# Reshaping a minibinder against SsrA-binding protein

The surface covered by the binder lay on SsrA-binding protein from the Parcubacteria group. Strands and loops formed a patch of alanine, valine and leucine side chains, with exposed backbone groups and polar or charged residues nearby. The 70-residue minibinder met this patch mainly through its first helix, with further contacts from its second helix and the following loop.

Target sequence: MEILNKHSARLYQIIKRLNAGIALTGAEVKSCKAGRVNFVGAYCSLSADGAHMMLKNFYIAPYAPAKREQRAYNPYQERVLLLTKQELSFVFGKLKERGITIIPLRLYTNRRLVKCEIGIARGMKKYDKREKLRKEEFARRKQRLVSR

Starting binder sequence: QEEEDEEEEEEAQRRYQALYQALVERLREAGASNEVVDAAISRLAKKGYESVKPSDVEEIVREVLEEYQQ

Backbone model:
Amino acid sequence: MEILNKHSARLYQIIKRLNAGIALTGAEVKSCKAGRVNFVGAYCSLSADGAHMMLKNFYIAPYAPAKREQRAYNPYQERVLLLTKQELSFVFGKLKERGITIIPLRLYTNRRLVKCEIGIARGMKKYDKREKLRKEEFARRKQRLVSR
Amino acid sequence: QEEEDEEEEEEAQRRYQALYQALVERLREAGASNEVVDAAISRLAKKGYESVKPSDVEEIVREVLEEYQQ
Repeated sequence: MEILNKHSARLYQIIKRLNAGIALTGAEVKSCKAGRVNFVGAYCSLSADGAHMMLKNFYIAPYAPAKREQRAYNPYQERVLLLTKQELSFVFGKLKERGITIIPLRLYTNRRLVKCEIGIARGMKKYDKREKLRKEEFARRKQRLVSR
Repeated sequence: QEEEDEEEEEEAQRRYQALYQALVERLREAGASNEVVDAAISRLAKKGYESVKPSDVEEIVREVLEEYQQ
């Protein structure tokens, strides 16, 4: 399974990518594998001491008619991202730079575990967004012509 | 070595996810609100990915249920 945050490439310049574990219940894993997630508005927040990172505003649909999960389940529940101490230290250092945001880039499976790729990113200005979109459109057209 | 590090990381993630699942299940069985569940998840996150143990789950469940008065 692989699900991309399609908005990330249009809104952000990605400086660095990290692969994180993500703490999910069994039901959440099933919803992720079914593609029932939404990246819109999702971002990552590092704790003040740099010891852990949370994925916020990330939607995971409730799975199956599990009555207990439906009753108490929050689809936007904050989730723990699992990073090494070295990775957390690196992010902590990068967050001292102005305009740095950390966003989820994709969910994927690796060896039956759901993983989340996150990007250390900087927001793009409007004219930069238009130029990047034009380049992406041109690259896609070029690739299709070659494939023919 | 890279392969061995990946296996250790995967085992740590599996262990953490099992504790996370147990935490959430215990609180939902107790009728805990989303606010209480979120508080517990935050406390579990503070224990650290590599350091967390089953006793931490027991401690956190007790703490949040007492503090939020279920």

All structures and outcomes described here were predicted by computation, and none was measured in an experiment. Each candidate was made by substitution in the binder, starting from the best design so far.

## 1. N34D and K46P

In the second helix, binder Asn34 grazed target Ala72 and Asn74, while Lys46 rested against target His52. After N34D and K46P, the interface was predicted to be less stable.

The candidate could not be placed reliably on the target and was dropped. Proline may have disturbed the helix, though the two substitutions were not tested separately.

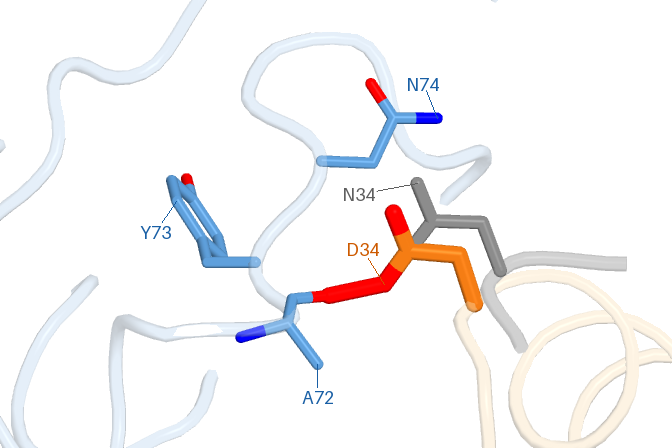
N34D beside target Ala72, Tyr73 and Asn74, with the old side chain gray, the new one orange and target residues blue. Throughout, dashed lines are the polar contacts of just the one model drawn; only those that persist from model to model count as bonds in the text.

## 2. Q13Y and I41L

Binder Gln13, in the first helix, touched target Leu82 and Leu113 and hydrogen-bonded to Lys115 and the Val114 backbone. Ile41, in the second helix, touched target Gln77. The Q13Y and I41L candidate's computed binding was weaker than the starting design's.

No dependable pose emerged. Tyrosine perhaps could not reproduce the amide's hydrogen bonds, but I41L may also have contributed.

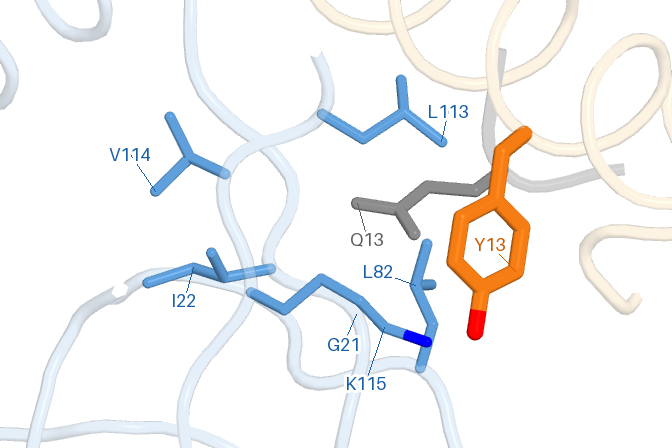
Q13Y near target Leu82, Leu113, Val114 and Lys115.

## 3. R28E

Late in the first helix, binder Arg28 leaned on target Tyr73 and hydrogen-bonded to Gln77. R28E yielded a binder predicted to be about equivalent to the starting design.

The glutamate formed a salt bridge with target Arg71, and several hydrogen bonds along the helix were lost or gained. These changes plausibly offset one another, and arginine stayed.

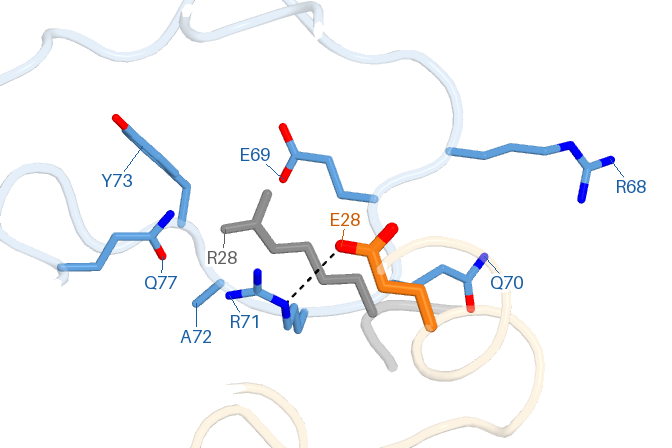
R28E near target Arg71, Tyr73 and Gln77.

## 4. Y20W

Binder Tyr20, in the first helix, lay across target Ala23, Leu24 and Thr25 and hydrogen-bonded to Gln77. Relative to the starting design, Y20W made a far poorer predicted binder.

Its position on the target was uncertain. Tryptophan is bulkier and has no hydroxyl, which suggested that this site needed a closer match than just any aromatic ring.

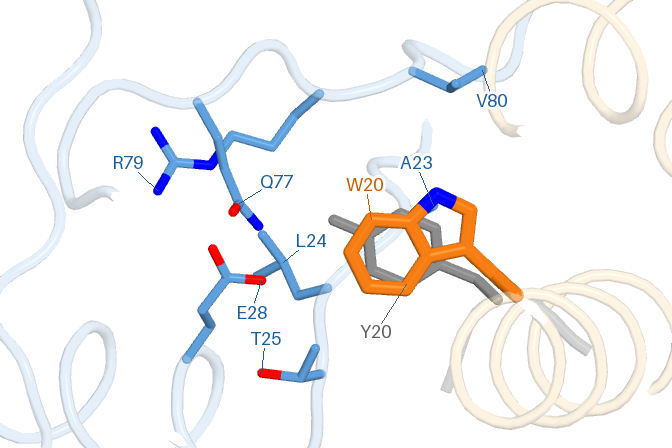
Y20W near target Ala23, Leu24, Thr25 and Gln77.

## 5. E2D and E10N

Early in the first helix, binder Glu2 had no lasting target contact, whereas Glu10 touched target Leu113 and formed a salt bridge with Arg111. E2D and E10N made the modelled interaction stronger, and both were carried forward.

Asn10 still touched target Leu113 and hydrogen-bonded to Lys115. Binder Glu6 gained a hydrogen bond to target Asn110 and binder Arg14 reached Leu113, although binder Gln17 lost its bond to the target backbone. The shorter amide may have seated the helix better, but its effect was not separated from E2D's.

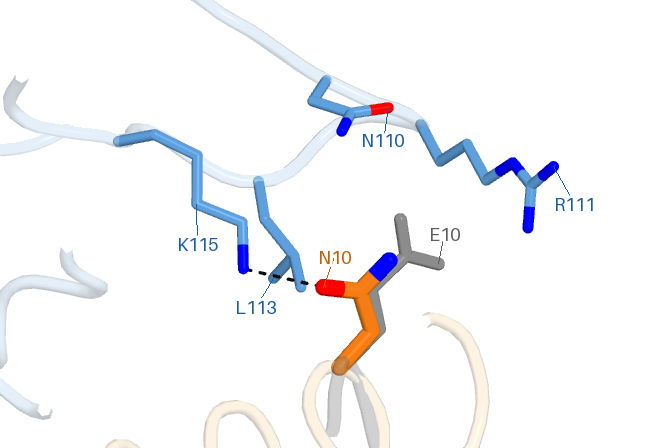
E10N near target Arg111, Leu113 and Lys115, with the old binder laid onto the new pose.

## 6. Q13R and Y20E

Binder Gln13 now also hydrogen-bonded to the target's Ile22 backbone, and Tyr20 still covered target Ala23 through Thr25. After Q13R and Y20E, the interface was expected to be far less stable.

No reliable complex was obtained. Placing charges at two closely packed sites probably disrupted both fit and hydrogen bonding.

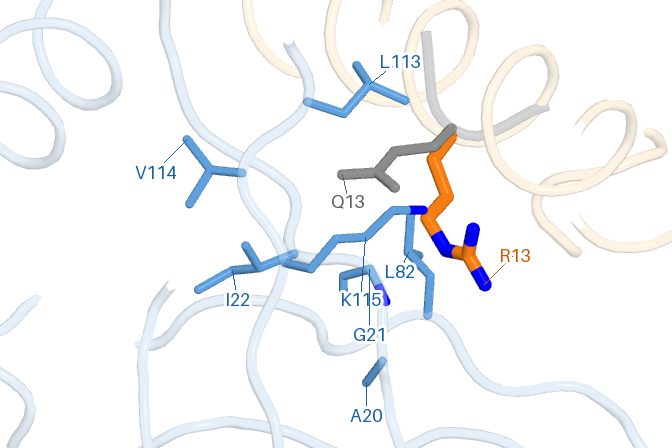
Q13R near target Ile22, Val114 and Lys115, with the candidate laid onto the earlier pose.

## 7. E7I and Y16M

In the first helix, binder Glu7 formed a salt bridge with target Arg111, and Tyr16 sat on target Ala23, Val80 and Leu82. With E7I and Y16M, predicted binding was much weaker than that of the best design so far.

The pose was unresolved. Losing the charge pair, trading a flat ring for a flexible chain, or both could have been responsible.

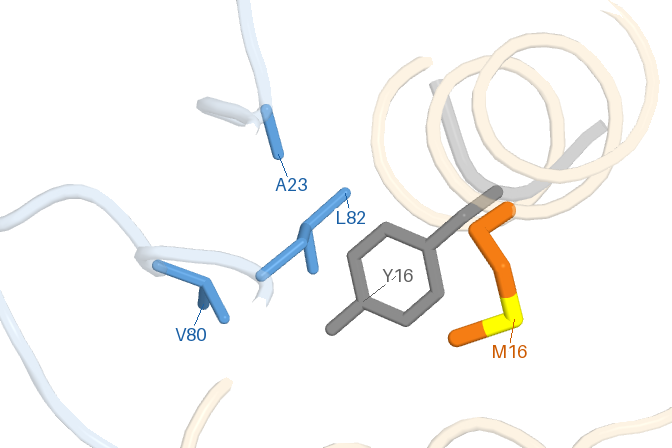
Y16M near target Ala23, Val80 and Leu82, with the candidate laid onto the earlier pose.

## 8. N10W and Q13T

Binder Asn10 and Gln13 both touched target Leu113 and hydrogen-bonded to Lys115, with Gln13 also holding the target backbone. N10W and Q13T yielded a far looser binder in the prediction.

The candidate found no convincing placement. Tryptophan may have crowded the site, and threonine may have been too short to reach glutamine's partners.

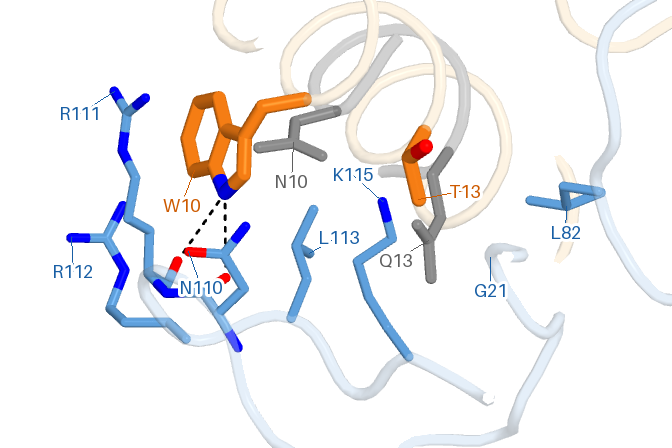
Q13T and N10W near target Leu82, Leu113 and Lys115.

## 9. E6Q and Q13Y

Binder Glu6 hydrogen-bonded to target Asn110, and Gln13 to target Ile22, Val114 and Lys115. Relative to the best design so far, E6Q and Q13Y made a poorer predicted binder.

Gln6 only brushed target Asn110 and Lys115. Tyr13 touched target Gly21, Leu82 and Leu113 but made none of glutamine's hydrogen bonds. Lost polar contacts at either position could explain the decline.

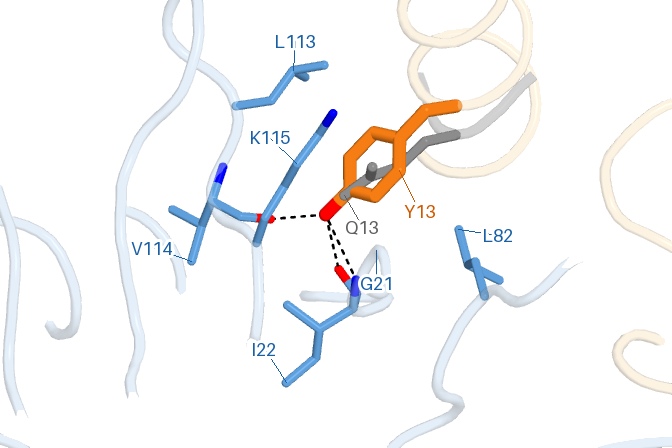
Q13Y near target Gly21, Leu82 and Leu113.

## 10. K47I and E50Q

Neither binder Lys47, in the second helix, nor Glu50, in the following loop, held a steady target contact. K47I and E50Q made the computed interaction stronger, and both were kept.

The new side chains also lacked steady contacts. Elsewhere, binder Arg14 and Gln17 gained hydrogen bonds to the backbone of target Arg111 and Ile22, respectively. Direct contacts did not explain the gain, so the effect may have been indirect.

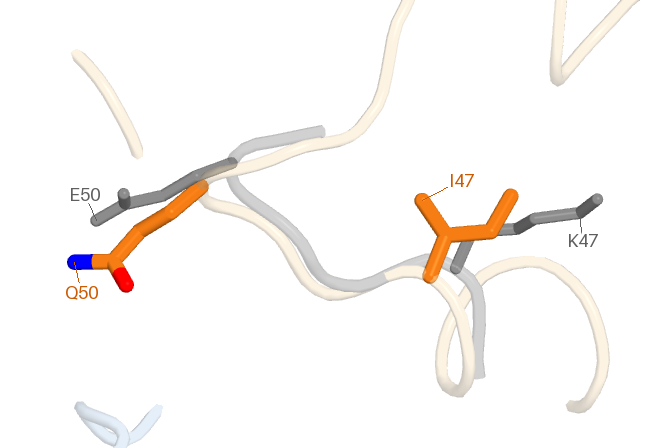
E50Q and K47I, with no target residue close enough to be drawn.

## 11. Q17M

Binder Gln17 touched target Ala23 and hydrogen-bonded to the backbone of Ile22 and Leu24. After Q17M, the modelled interface was about as stable as before.

Met17 rested on target Ala23 and Leu24, so nonpolar contact perhaps compensated for the missing hydrogen bonds. Glutamine was retained.

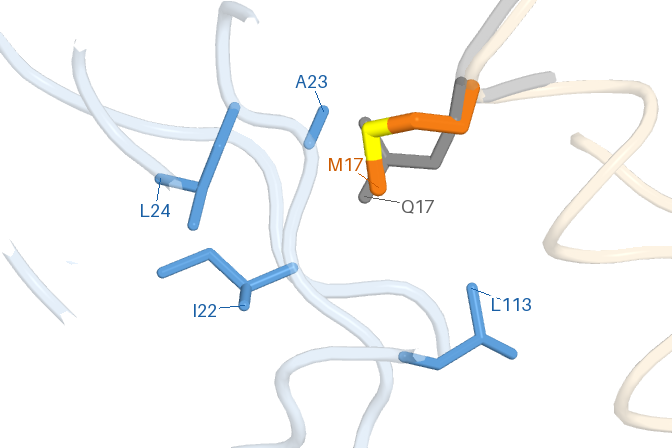
Q17M near target Ile22, Ala23 and Leu24.

## 12. Y20D

Binder Tyr20 covered target Ala23 and Leu24 and hydrogen-bonded to Gln77. The Y20D candidate's predicted binding fell far below that of the best design so far.

No trustworthy pose remained. Small, charged aspartate presumably could neither cover the surface nor reach as far as tyrosine's hydroxyl.

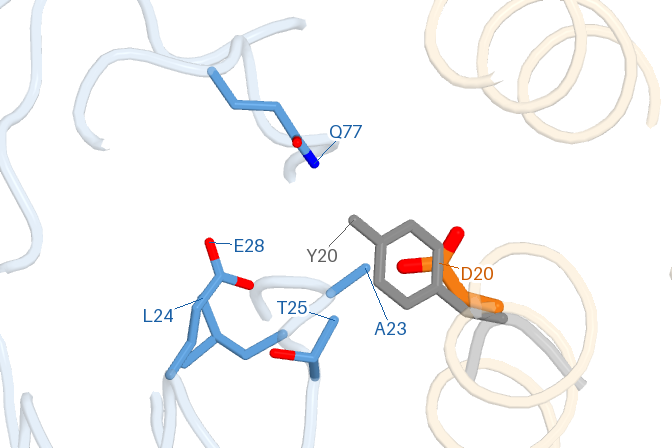
Y20D near target Ala23, Leu24 and Gln77, with the candidate laid onto the earlier pose.

## 13. Y16F

Binder Tyr16 at this stage touched target Ala23 and Leu82. Y16F yielded a tighter predicted binder and was carried forward.

Phe16 kept both contacts and added target Val80, while binder Gln13 regained its bond to the target's Ile22 backbone. Some polar contacts were lost elsewhere. Removing the hydroxyl while keeping the ring likely suited this nonpolar patch, whereas the earlier methionine had given up the ring too.

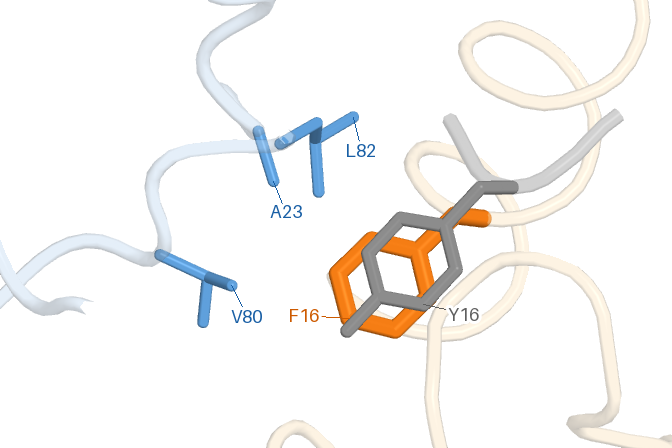
Y16F near target Ala23, Val80 and Leu82.

## 14. R14D and Y20R

Binder Arg14 leaned on target Leu113, while Tyr20 spanned target Ala23 through Thr25 and bonded to Gln77. Relative to the best design so far, R14D and Y20R made a much poorer computed binder.

The binding arrangement was uncertain. Losing tyrosine's fit was a likely cause, given the earlier single substitutions, though the charge reversal at position 14 may have added to it.

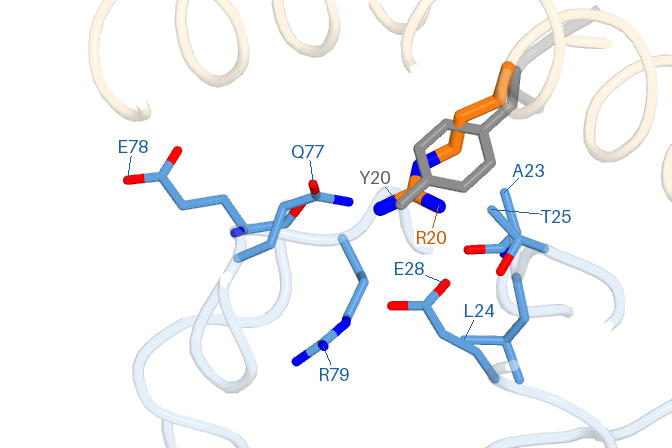
Y20R near target Ala23, Leu24, Thr25 and Gln77, with the candidate laid onto the earlier pose.

## 15. Q13M and K46R

Binder Gln13 hydrogen-bonded to target Ile22, Val114 and Lys115, while Lys46 only skimmed target Asp49 and His52. Q13M and K46R made the predicted interaction weaker.

Arg46 formed a salt bridge with target Asp49 and pressed against His52. Met13 preserved glutamine's packing without its hydrogen bonds, a loss that the new charge pair apparently did not repay.

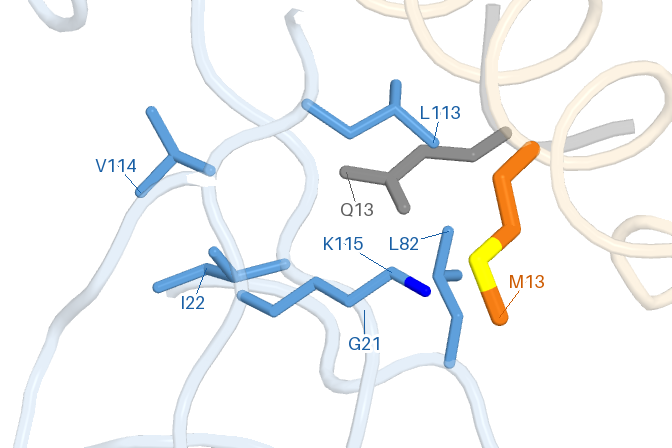
Q13M near target Ile22, Val114 and Lys115.

## 16. Q13M

Besides making those hydrogen bonds, binder Gln13 nestled against target Gly21, Leu82 and Leu113. After Q13M alone, the interface was computed to be less stable.

Met13 touched the same three residues but formed no hydrogen bonds. Because methionine is similar in size, this single substitution pointed to the amide as the important feature.

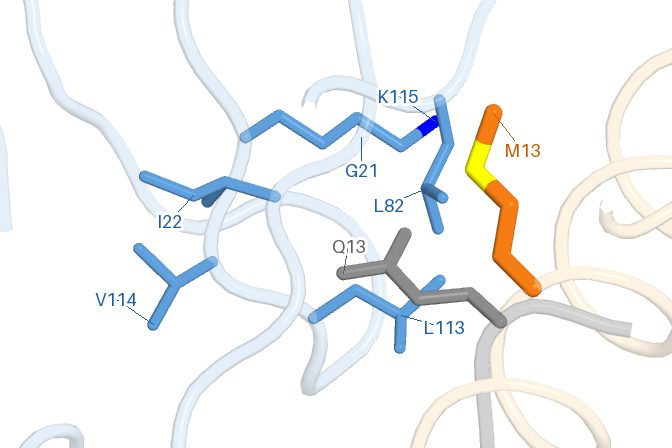
Q13M near target Gly21, Leu82 and Leu113.

## 17. R14E and Q17L

Binder Arg14 touched target Leu113, and Gln17 touched target Ala23 and Leu24, bonding to the latter's backbone. With R14E and Q17L, expected binding was weaker than that of the best design so far.

Glu14 kept its contact and added a salt bridge with target Arg112, but Leu17 touched only target Ala23. Binder Gln13 also lost some packing and its bond to target Ile22. These losses plausibly outweighed the salt bridge.

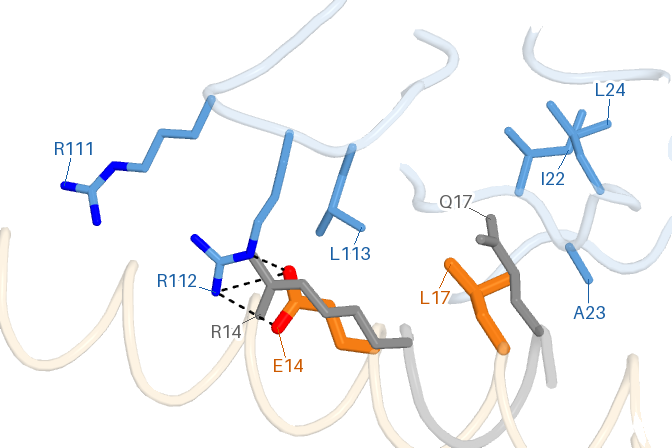
Q17L and R14E near target Ala23, Leu24, Arg112 and Leu113.

## 18. A45M and Y49M

Binder Ala45, in the second helix, sat against target His52 and Val80, and Tyr49, in the loop, against target Leu82 and Leu83. A45M and Y49M yielded a far looser predicted binder.

Met45 additionally reached target Leu82, while Met49 lost target Leu83. Binder Phe16 slipped off target Val80, and binder Gln13 and Tyr20 both lost hydrogen bonding. Added bulk at position 45 may have displaced the first helix, though the missing ring at 49 could also have mattered.

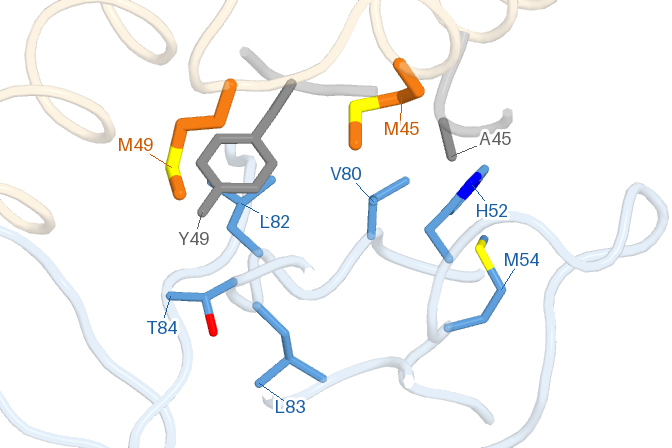
A45M and Y49M near target His52, Val80, Leu82 and Leu83.

## The final design

Candidate 13 was the best overall. It carried E2D, E10N, Y16F, K47I and E50Q and was predicted to bind far better than the starting design.

Final binder sequence: QDEEDEEEENEAQRRFQALYQALVERLREAGASNEVVDAAISRLAKIGYQSVKPSDVEEIVREVLEEYQQ

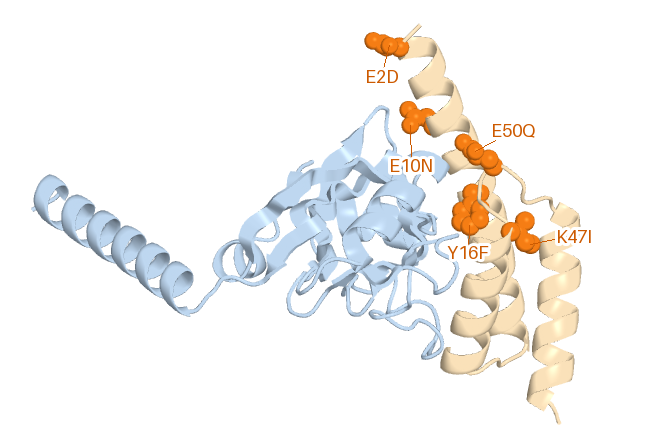
The final complex, with the target pale blue, the binder pale orange and side chains that differ from the start as orange spheres.

## What this target wants from a binder

The predictions favored an interface built on binder positions 13, 16 and 20, along one face of the first helix. Position 13 called for glutamine, whose amide bonded to the target's backbone and Lys115. Position 16 preferred a nonpolar ring over target Ala23, Val80 and Leu82. Position 20 called for tyrosine, covering target Ala23 through Thr25 and bonding to Gln77.

Around this core, the favored binder had asparagine at 10, small alanine at 45, aromatic tyrosine at 49 and uncharged residues at 47 and 50, all on the evidence of paired substitutions. Positions 17 and 28 tolerated methionine and glutamate, respectively.

The predictions argued against replacing Gln13 or Tyr20 and, less certainly, against proline in the second helix or extra bulk at 45. New salt bridges at the rim did not make up for weakened hydrogen bonding at the center.